Designing a nanobody against bacterial polynucleotide kinase

A valine in a loop of bacterial polynucleotide kinase stands at the middle of this site, and the starting nanobody surrounds it with side chains from its framework and all three binding loops (CDRs).

Target sequence: MVRKKPTVIFDFDGVINSYVSGWTGADNTPDPPVEGIREAIAQIRHYYRVVVVSSRCYQPGGIEAIRAWLDKYDIAVDDVTDEKPPAKVLVDDRAILFDGNATVLLDKINTFQPWTKRNKSNETGRRIKP

Starting nanobody: QVQLQESGGGLVQAGGSLRLSCAASGRTSGLHIVGWFRQAPGTEREFVAAIFWIVGSTYYADSVKGRFTISIDKAKNTVYLQMNSLKPEDTAVYYCAAASRLGSGYGYEYWGQGTQVTVSS

In silico complex, binder last:
């Protein structure tokens, strides 16, 4: 058997696509890339298979629009798909890093903010106060 | 609620410059993003530029990159669009827009009235 690269899943909107116009339909991708993402994905692809999975992929024209957009900006990925593969990790701007403590999940969900809305002081981690 | 007021539009010769201002008032502390959009007659409204309120990252449509600069003065709650090297195809009504939450199922919630920019050849 041939050994294959481990897979990393990337969301599209808010990770690869800047999404600065908001939602304009699954088949319409008018926004520029997130700064630095082309170079980051190129570097990551030396070690990992990069697969894009997006809510757009489940809608008519969504996969085709993502592929055309990626080609326009010369961003090479290994697949764009509506099927989430087994993966080492997900890169997603709307995710909770689960630490094994289920009892705090509601609070984490209620206070969640994407990276584009976070205060820089929160980037160093959580502080626990008495 | 947030209210947005554009200013700075007008008539300018091709190659000239204009600076648009968008003054935000109301509950501005929760803003996520401020953007500029434009619409010419008979066309769909198009994205021009945006700045994220907290992180300060900026994004531009390909058609204006290198010519337009978006910036923010948080102390005045004002976002600027500096437009240089203007072309007749930049002629449009320019709208300032803002969102407190941009993402899955959410878009720009607050819109200004628009300001006309006309670039004569």
């Amino acid at each position: 058997m041939v050994r294959k690269k481990p897979t990393v899943i990337f969301d599209f909107d808010g990770v690869i696509n800047s999404y600065v116009s908001g939602w304009t339909g699954a088949d319409n991708t008018p926004d520029p890339p997130v700064e630095g993402i082309r170079e980051a994905i190129a570097q990551i692809r030396h070690y990992y298979r990069v697969v894009v999975v997006s809510s757009r992929c489940y809608q008519p024209g969504g996969i085709e629009a993502i592929r055309a957009w990626l080609d326009k900006y010369d961003i090479a990925v290994d697949d764009v798909t509506d099927e989430k593969p087994p993966a080492k990790v997900l890169v997603d701007d709307r995710a909770i890093l689960f630490d094994g403590n289920a009892t705090v999940l509601l609070d984490k969900i209620n206070t969640f903010q994407p990276w584009t809305k976070r205060n820089k002081s929160n980037e160093t981690g959580r502080r626990i106060k008495p | 609620q947030v209210q947005l007021q554009e200013s700075g539009g007008g008539l300018v010769q091709a190659g000239g410059s204009l600076r648009l201002s968008c003054a935000a008032s109301g509950r501005t502390s929760g803003l996520h993003i401020v953007g500029w959009f434009r619409q010419a007659p008979g066309t769909e409204r198009e994205f021009v530029a945006a700045i994220f309120w907290i992180v300060g990252s900026t994004y531009y449509a390909d058609s204006v990159k290198g010519r337009f600069t978006i910036s923010i003065d948080k102390a005045k709650n004002t976002v600027y669009l500096q437009m240089n090297s203007l072309k007749p195809e930049d002629t449009a009504v320019y709208y300032c827009a803002a969102a407190s939450r941009l993402g899955s199922g959410y878009g720009y919630e607050y819109w200004g009235q628009g300001t006309q920019v006309t670039v004569s050849s």

Numbering runs sequentially along each chain, not by an antibody scheme. The valine is the target's V20, part of the loop from S18 to G22. The nanobody also reaches the target's P32 to E35, the helical K72 and Y73, R94, and the loop around T116 and K117.

Every structure and binding outcome here comes from computation, and none has been measured. Each round edits the working design, the best so far, and is compared with it.

Round 1. With Y59F and S104R together, predicted affinity is about the same, and neither edit is kept. In CDR2, F59 preserves the tyrosine's packing on the target's S18, V20, P32 and V34 but loses its hydrogen bond to the E35 backbone. R104 in CDR3, like the serine, only grazes the target. Elsewhere, the binder's D62 gains packing on the target's Y73, and its G30 loses a backbone hydrogen bond to K117. The hydroxyl at 59 appears dispensable, although these changes could offset one another.

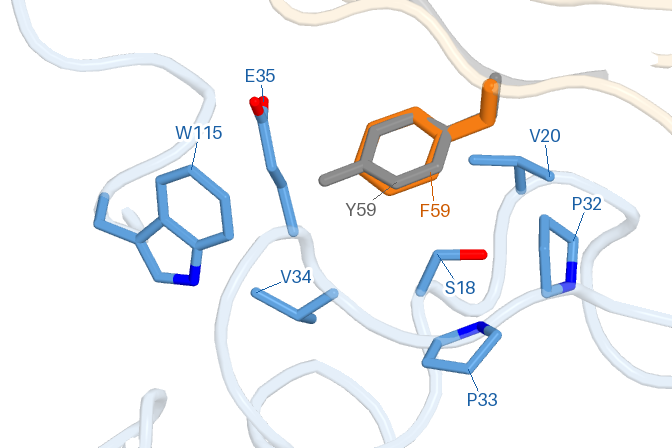
Y59F beside the target's S18, V20, P32, V34 and E35, with the old side chain gray, the new one orange and target residues blue. Throughout, dashed lines are the polar contacts of just the one model drawn; the text goes by what most predictions agree on, which may be fewer bonds.

Round 2. Y59Q is predicted to bind far more weakly, and the tyrosine stays. The variant has no reliable pose, so its contacts are unknown. Glutamine can form hydrogen bonds, but it probably cannot replace a broad ring lying against the target's nonpolar V20, P32 and V34.

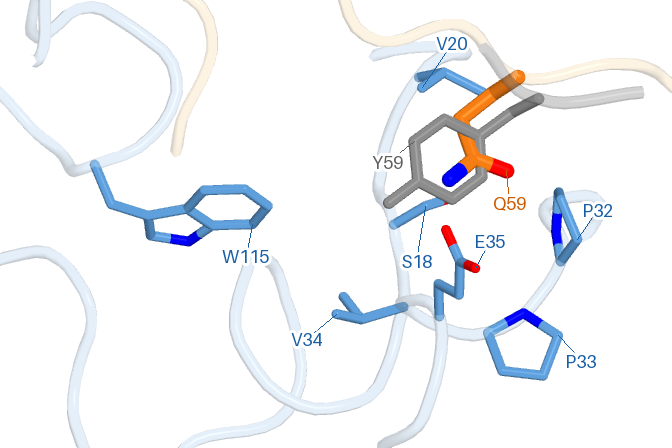
Y59Q with the target's S18, V20, P32, V34 and E35.

Round 3. Combining H32Y and I54S lowers predicted affinity sharply, and both are dropped. H32 in CDR1 hydrogen-bonds to the target's T116 and packs on T116 and K117, while I54 in CDR2 rests against K117. Tyrosine may be too large to reproduce the histidine's fit, but with paired edits and no dependable pose, the cause is unresolved.

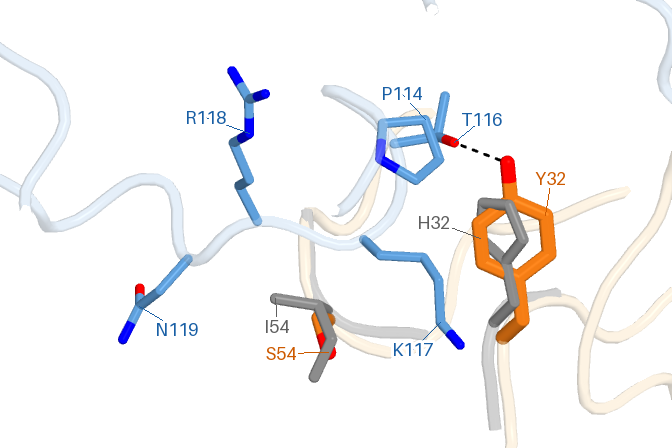
H32Y and I54S near the target's T116, K117 and N119.

Round 4. Predicted affinity increases with A50G, which enters the working design. The alanine's methyl group in CDR2 touches the target's V20, whereas glycine makes no lasting contact. Meanwhile, the binder's framework residue F47 extends its packing to the target's S21. Removing the methyl may let this loop settle differently against the nanobody, though the contacts only suggest it.

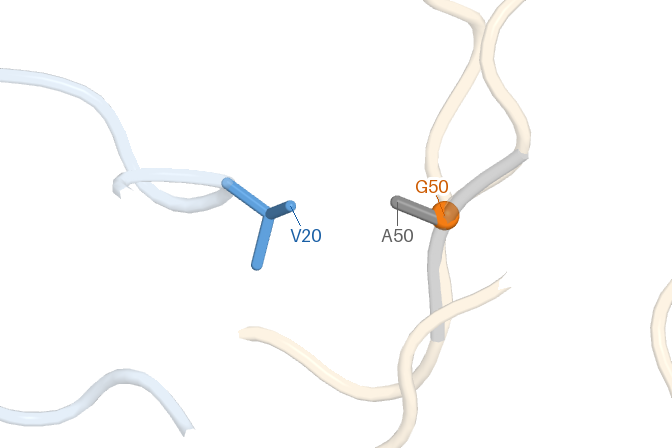
A50G next to the target's V20.

Round 5. The S57Y variant is predicted to bind more tightly and becomes the working design. Serine at this CDR2 position scarcely reaches the target's W115, but tyrosine packs against it. The likely benefit is that one aromatic side chain now covers another, burying surface that serine is too short to shield.

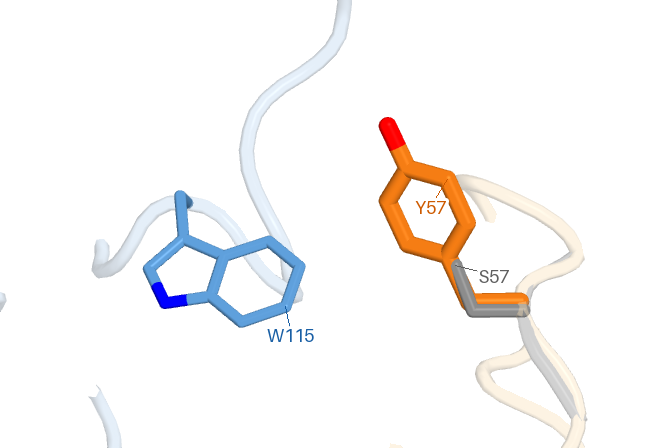
S57Y beside the target's W115.

Round 6. For Y108G, predicted affinity is much lower, so the edit is discarded. Y108 in CDR3 hydrogen-bonds to the backbone of the target's V20 and packs on V20 and S21. Glycine has no side chain to do either job, which plausibly explains why the variant cannot be placed with confidence.

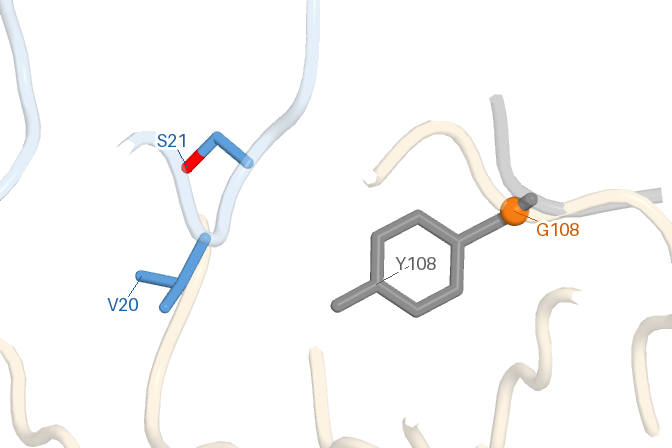
Y108G, overlaid on the earlier design's pose, with the target's V20 and S21.

Round 7. F52G brings a large decrease in predicted affinity and is set aside. The CDR2 phenylalanine touches both V20 and T116 of the target, spanning two separate loops. No trustworthy pose emerges with glycine, presumably because removing the ring leaves a gap between them.

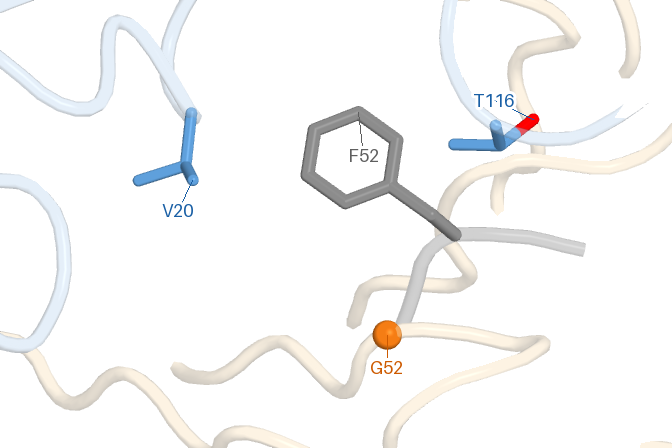
F52G with the target's V20 and T116.

Round 8. After Y59I, predicted affinity decreases steeply, and Y59 remains. Isoleucine still packs on the target's S18, V20 and P32, but it misses V34 and the E35 backbone. The binder's Y57 picks up a hydrogen bond to that backbone, yet its D62 loses a salt bridge with K72, and its I54 loses the contact it has by now with the target's N119. Read alongside phenylalanine and glutamine, this suggests that position 59 needs the reach and flat shape of a ring.

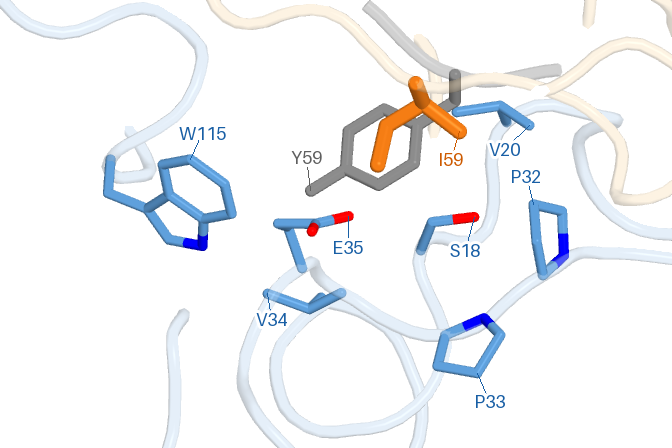
Y59I among the target's S18, V20, P32, V34 and E35.

Round 9. With F52L, the nanobody is predicted to bind much more weakly, and the edit is not adopted. Leucine keeps the position hydrophobic but, like glycine, yields no convincing pose. A smaller, branched side chain apparently cannot span the target's V20 and T116 as phenylalanine does.

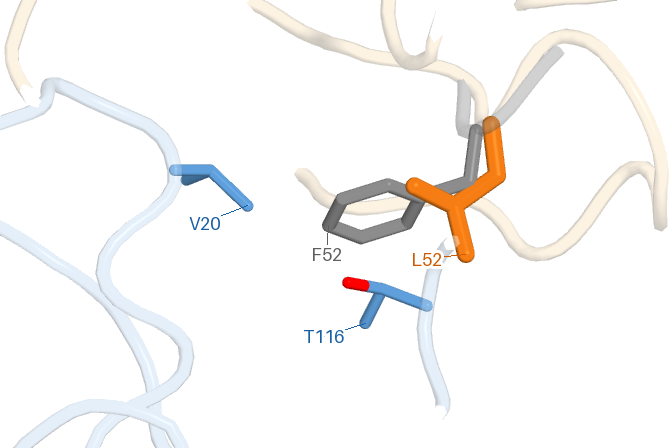
F52L, superimposed on the earlier design's pose, with the target's V20 and T116.

Round 10. S100Y and S104G, both in CDR3, give higher predicted affinity and are carried forward together. Position 100 hydrogen-bonds to the target's K117 through its own backbone, which tyrosine does just as serine did. Position 104 brushes the target's R94 before and after. The contacts do not explain the gain, and neither edit can be credited alone.

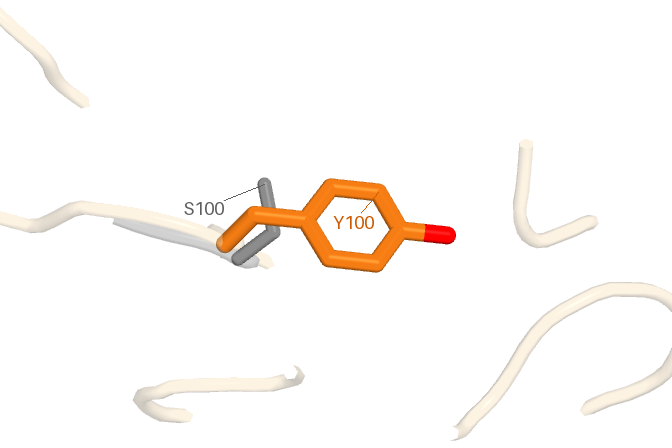
S100Y, with no target residue near enough to be drawn.

Round 11. Making G50A, T58K and Y106S at once leaves predicted affinity essentially unchanged, so the working design stands. The restored alanine touches the target's V20 again, while the binder's F47 loses S21. In CDR2, K58 reaches the target's P130, where threonine had no stable contact. Position 106 in CDR3 has no steady partner as either residue. The added contacts bring no evident net benefit.

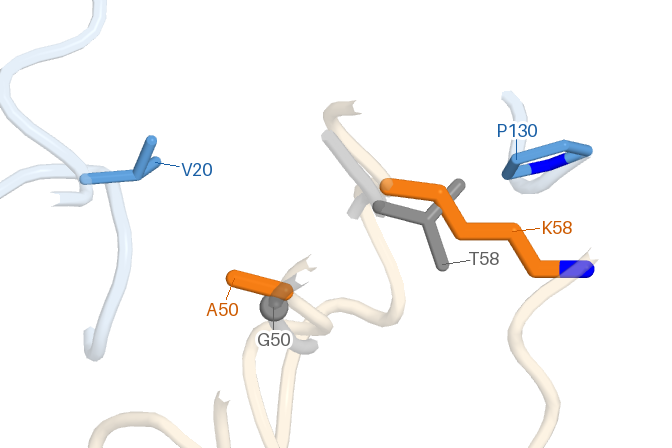
G50A and T58K with the target's V20 and P130.

Round 12. The pair G50A and Y106S also makes little difference to predicted affinity and is not kept. A50 again gains the target's V20 as F47 gives up S21, and S106 stays clear of the target. The matching outcome without K58 suggests that its touch on P130 adds little.

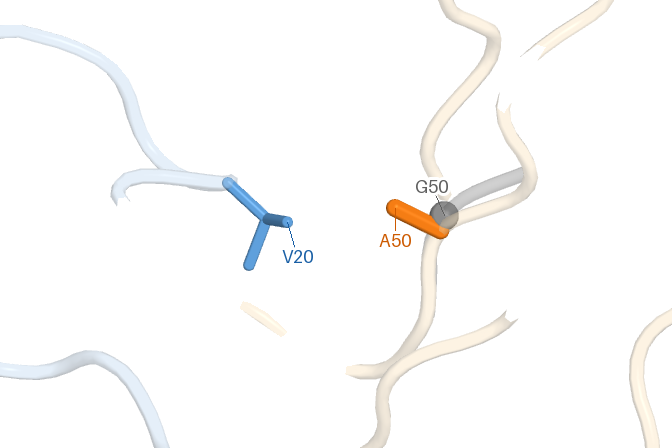
G50A beside the target's V20.

Round 13. On its own, G50A leaves predicted affinity roughly level, and glycine stays. The same exchange recurs, with A50 on the target's V20 and F47 off S21. This reverses round 4 without a matching loss, so glycine's advantage seems to depend on the surrounding sequence, which now includes Y57, Y100 and G104.

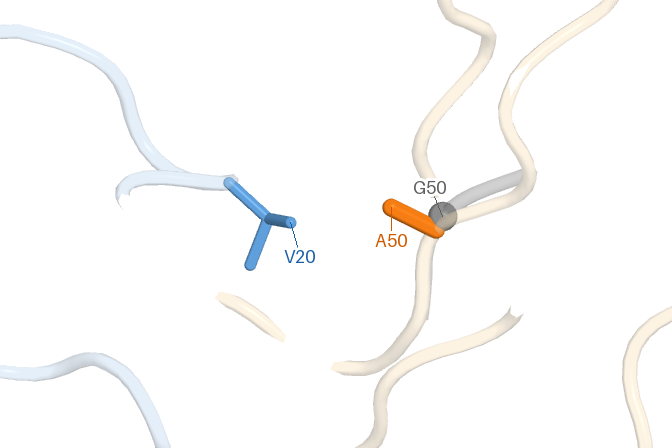
The single edit G50A with the target's V20.

Round 14. T58K with Y106S is predicted to bind about as tightly as the working design, which is retained. Neither position holds a steady contact before or after, and the lysine's earlier touch on the target's P130 does not recur. Both positions seem tolerant, as is common outside an interface.

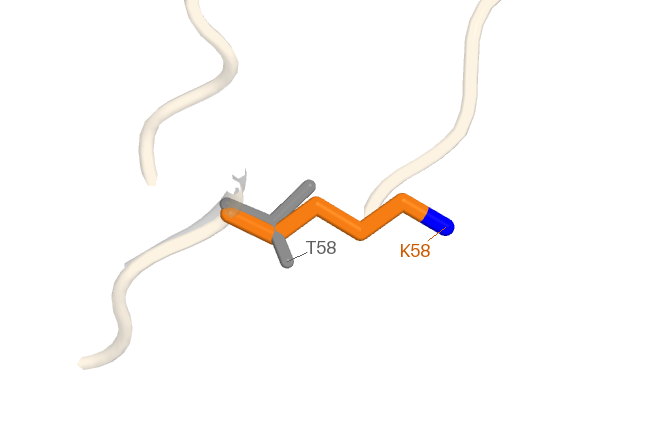
T58K, with no target residue within drawing range.

Round 15. Predicted affinity is far lower when H32Y, V55T and T58K are combined, and none is kept. The pose is too uncertain to read. H32 and the CDR2 residue V55 both normally pack on the target's T116, and threonine puts a polar hydroxyl in place of one of valine's methyls. T58K has been tolerated, so suspicion falls on the other edits. H32Y also appears in round 3, but is never tested alone.

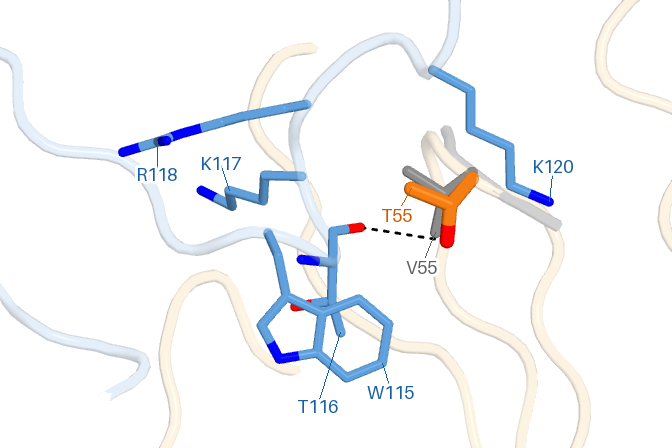
V55T near the target's W115, T116 and K117.

Round 16. Together, I33T, I54F and Y108N greatly decrease predicted affinity and are rejected. Beforehand, I33 in CDR1 packs on the target's V20, I54 touches N119, and Y108 packs on S21 while hydrogen-bonding to the V20 backbone. No credible pose remains. Smaller, polar residues at 33 and 108 probably uncover the V20 loop, and phenylalanine may crowd position 54, but these effects cannot be separated.

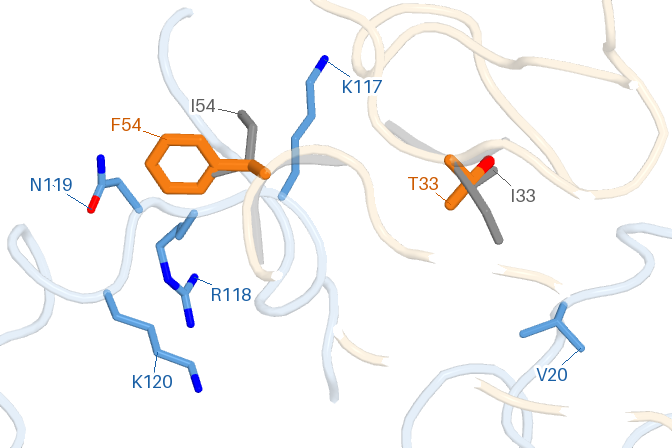
I54F and I33T, placed on the earlier design's pose, with the target's V20, K117 and N119.

Round 17. With I54G, T58K and Y106S, predicted affinity is higher, and all three join the working design. Glycine gives up the isoleucine's packing on the target's N119, and positions 58 and 106 still make no steady contact. Since the latter pair changes little in round 14, the gain points to I54G, at least in their company. The contacts do not explain it, though glycine may ease the CDR2 turn or relieve crowding beside a polar stretch of the target.

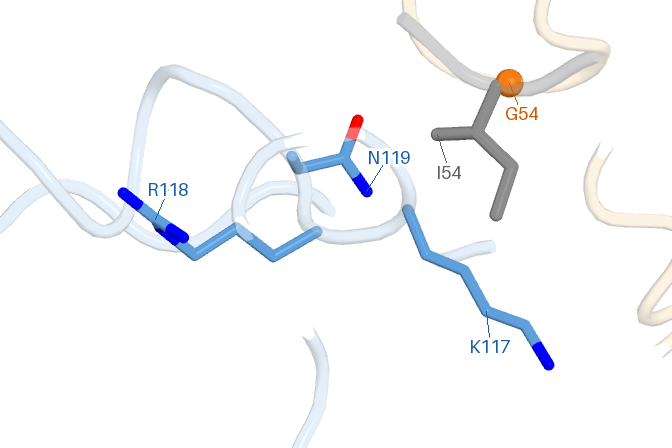
I54G beside the target's K117, R118 and N119.

Round 18. Y108M is predicted to bind far more weakly, so the tyrosine is retained. Methionine offers hydrophobic bulk, but it has neither a flat ring to lay on the target's S21 nor a hydroxyl for the V20 backbone. As with glycine, no firm pose is found, and which feature matters more remains open.

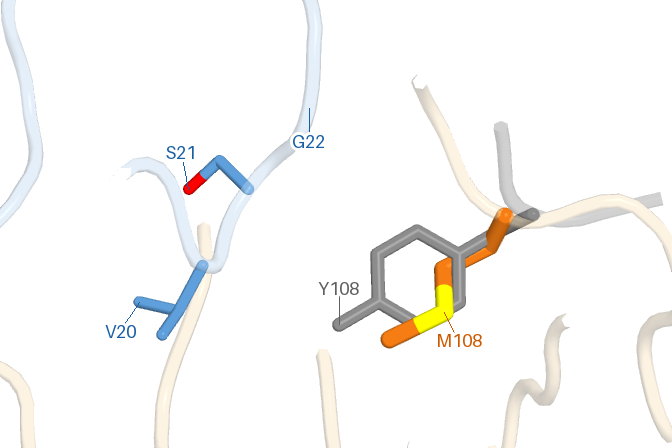
Y108M, mapped onto the earlier design's pose, with the target's V20, S21 and G22.

The best design overall comes from round 17 and carries A50G, I54G, S57Y, T58K, S100Y, S104G and Y106S. Its predicted affinity is far higher than that of the starting nanobody, and its interface is modelled with confidence.

Final nanobody: QVQLQESGGGLVQAGGSLRLSCAASGRTSGLHIVGWFRQAPGTEREFVAGIFWGVGYKYYADSVKGRFTISIDKAKNTVYLQMNSLKPEDTAVYYCAAAYRLGGGSGYEYWGQGTQVTVSS

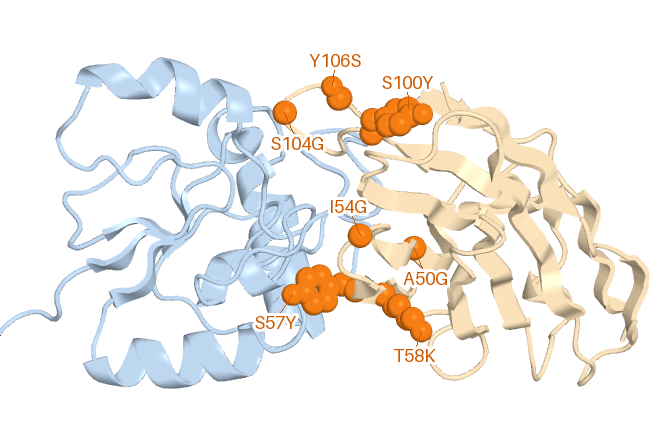
The whole final complex, with the target pale blue, the binder pale orange and the side chains that differ from the start as orange spheres.

For this target, the predictions favor a binder that encloses the V20 loop with aromatic rings. That means phenylalanine at 52 spanning the target's V20 and T116, tyrosine or probably phenylalanine at 59 reaching P32 and V34, and tyrosine at 108 meeting S21 and the V20 backbone. Tyrosine at 57 adds packing on the target's W115 and, in the final model, K120.

The binder's H32, I33 and V55 are worth preserving, although they are only edited in combinations. Its F37, F47 and L102 also pack on the V20 loop, and its D62 pairs with the target's K72, but none of these is tested. Glycine is favored at 54 and, less consistently, at 50. Y100 and G104 help as a pair, while 58 and 106 tolerate the edits tried. Above all, the predictions argue against replacing the rings at 52, 59 and 108 with non-aromatic side chains, even hydrophobic ones.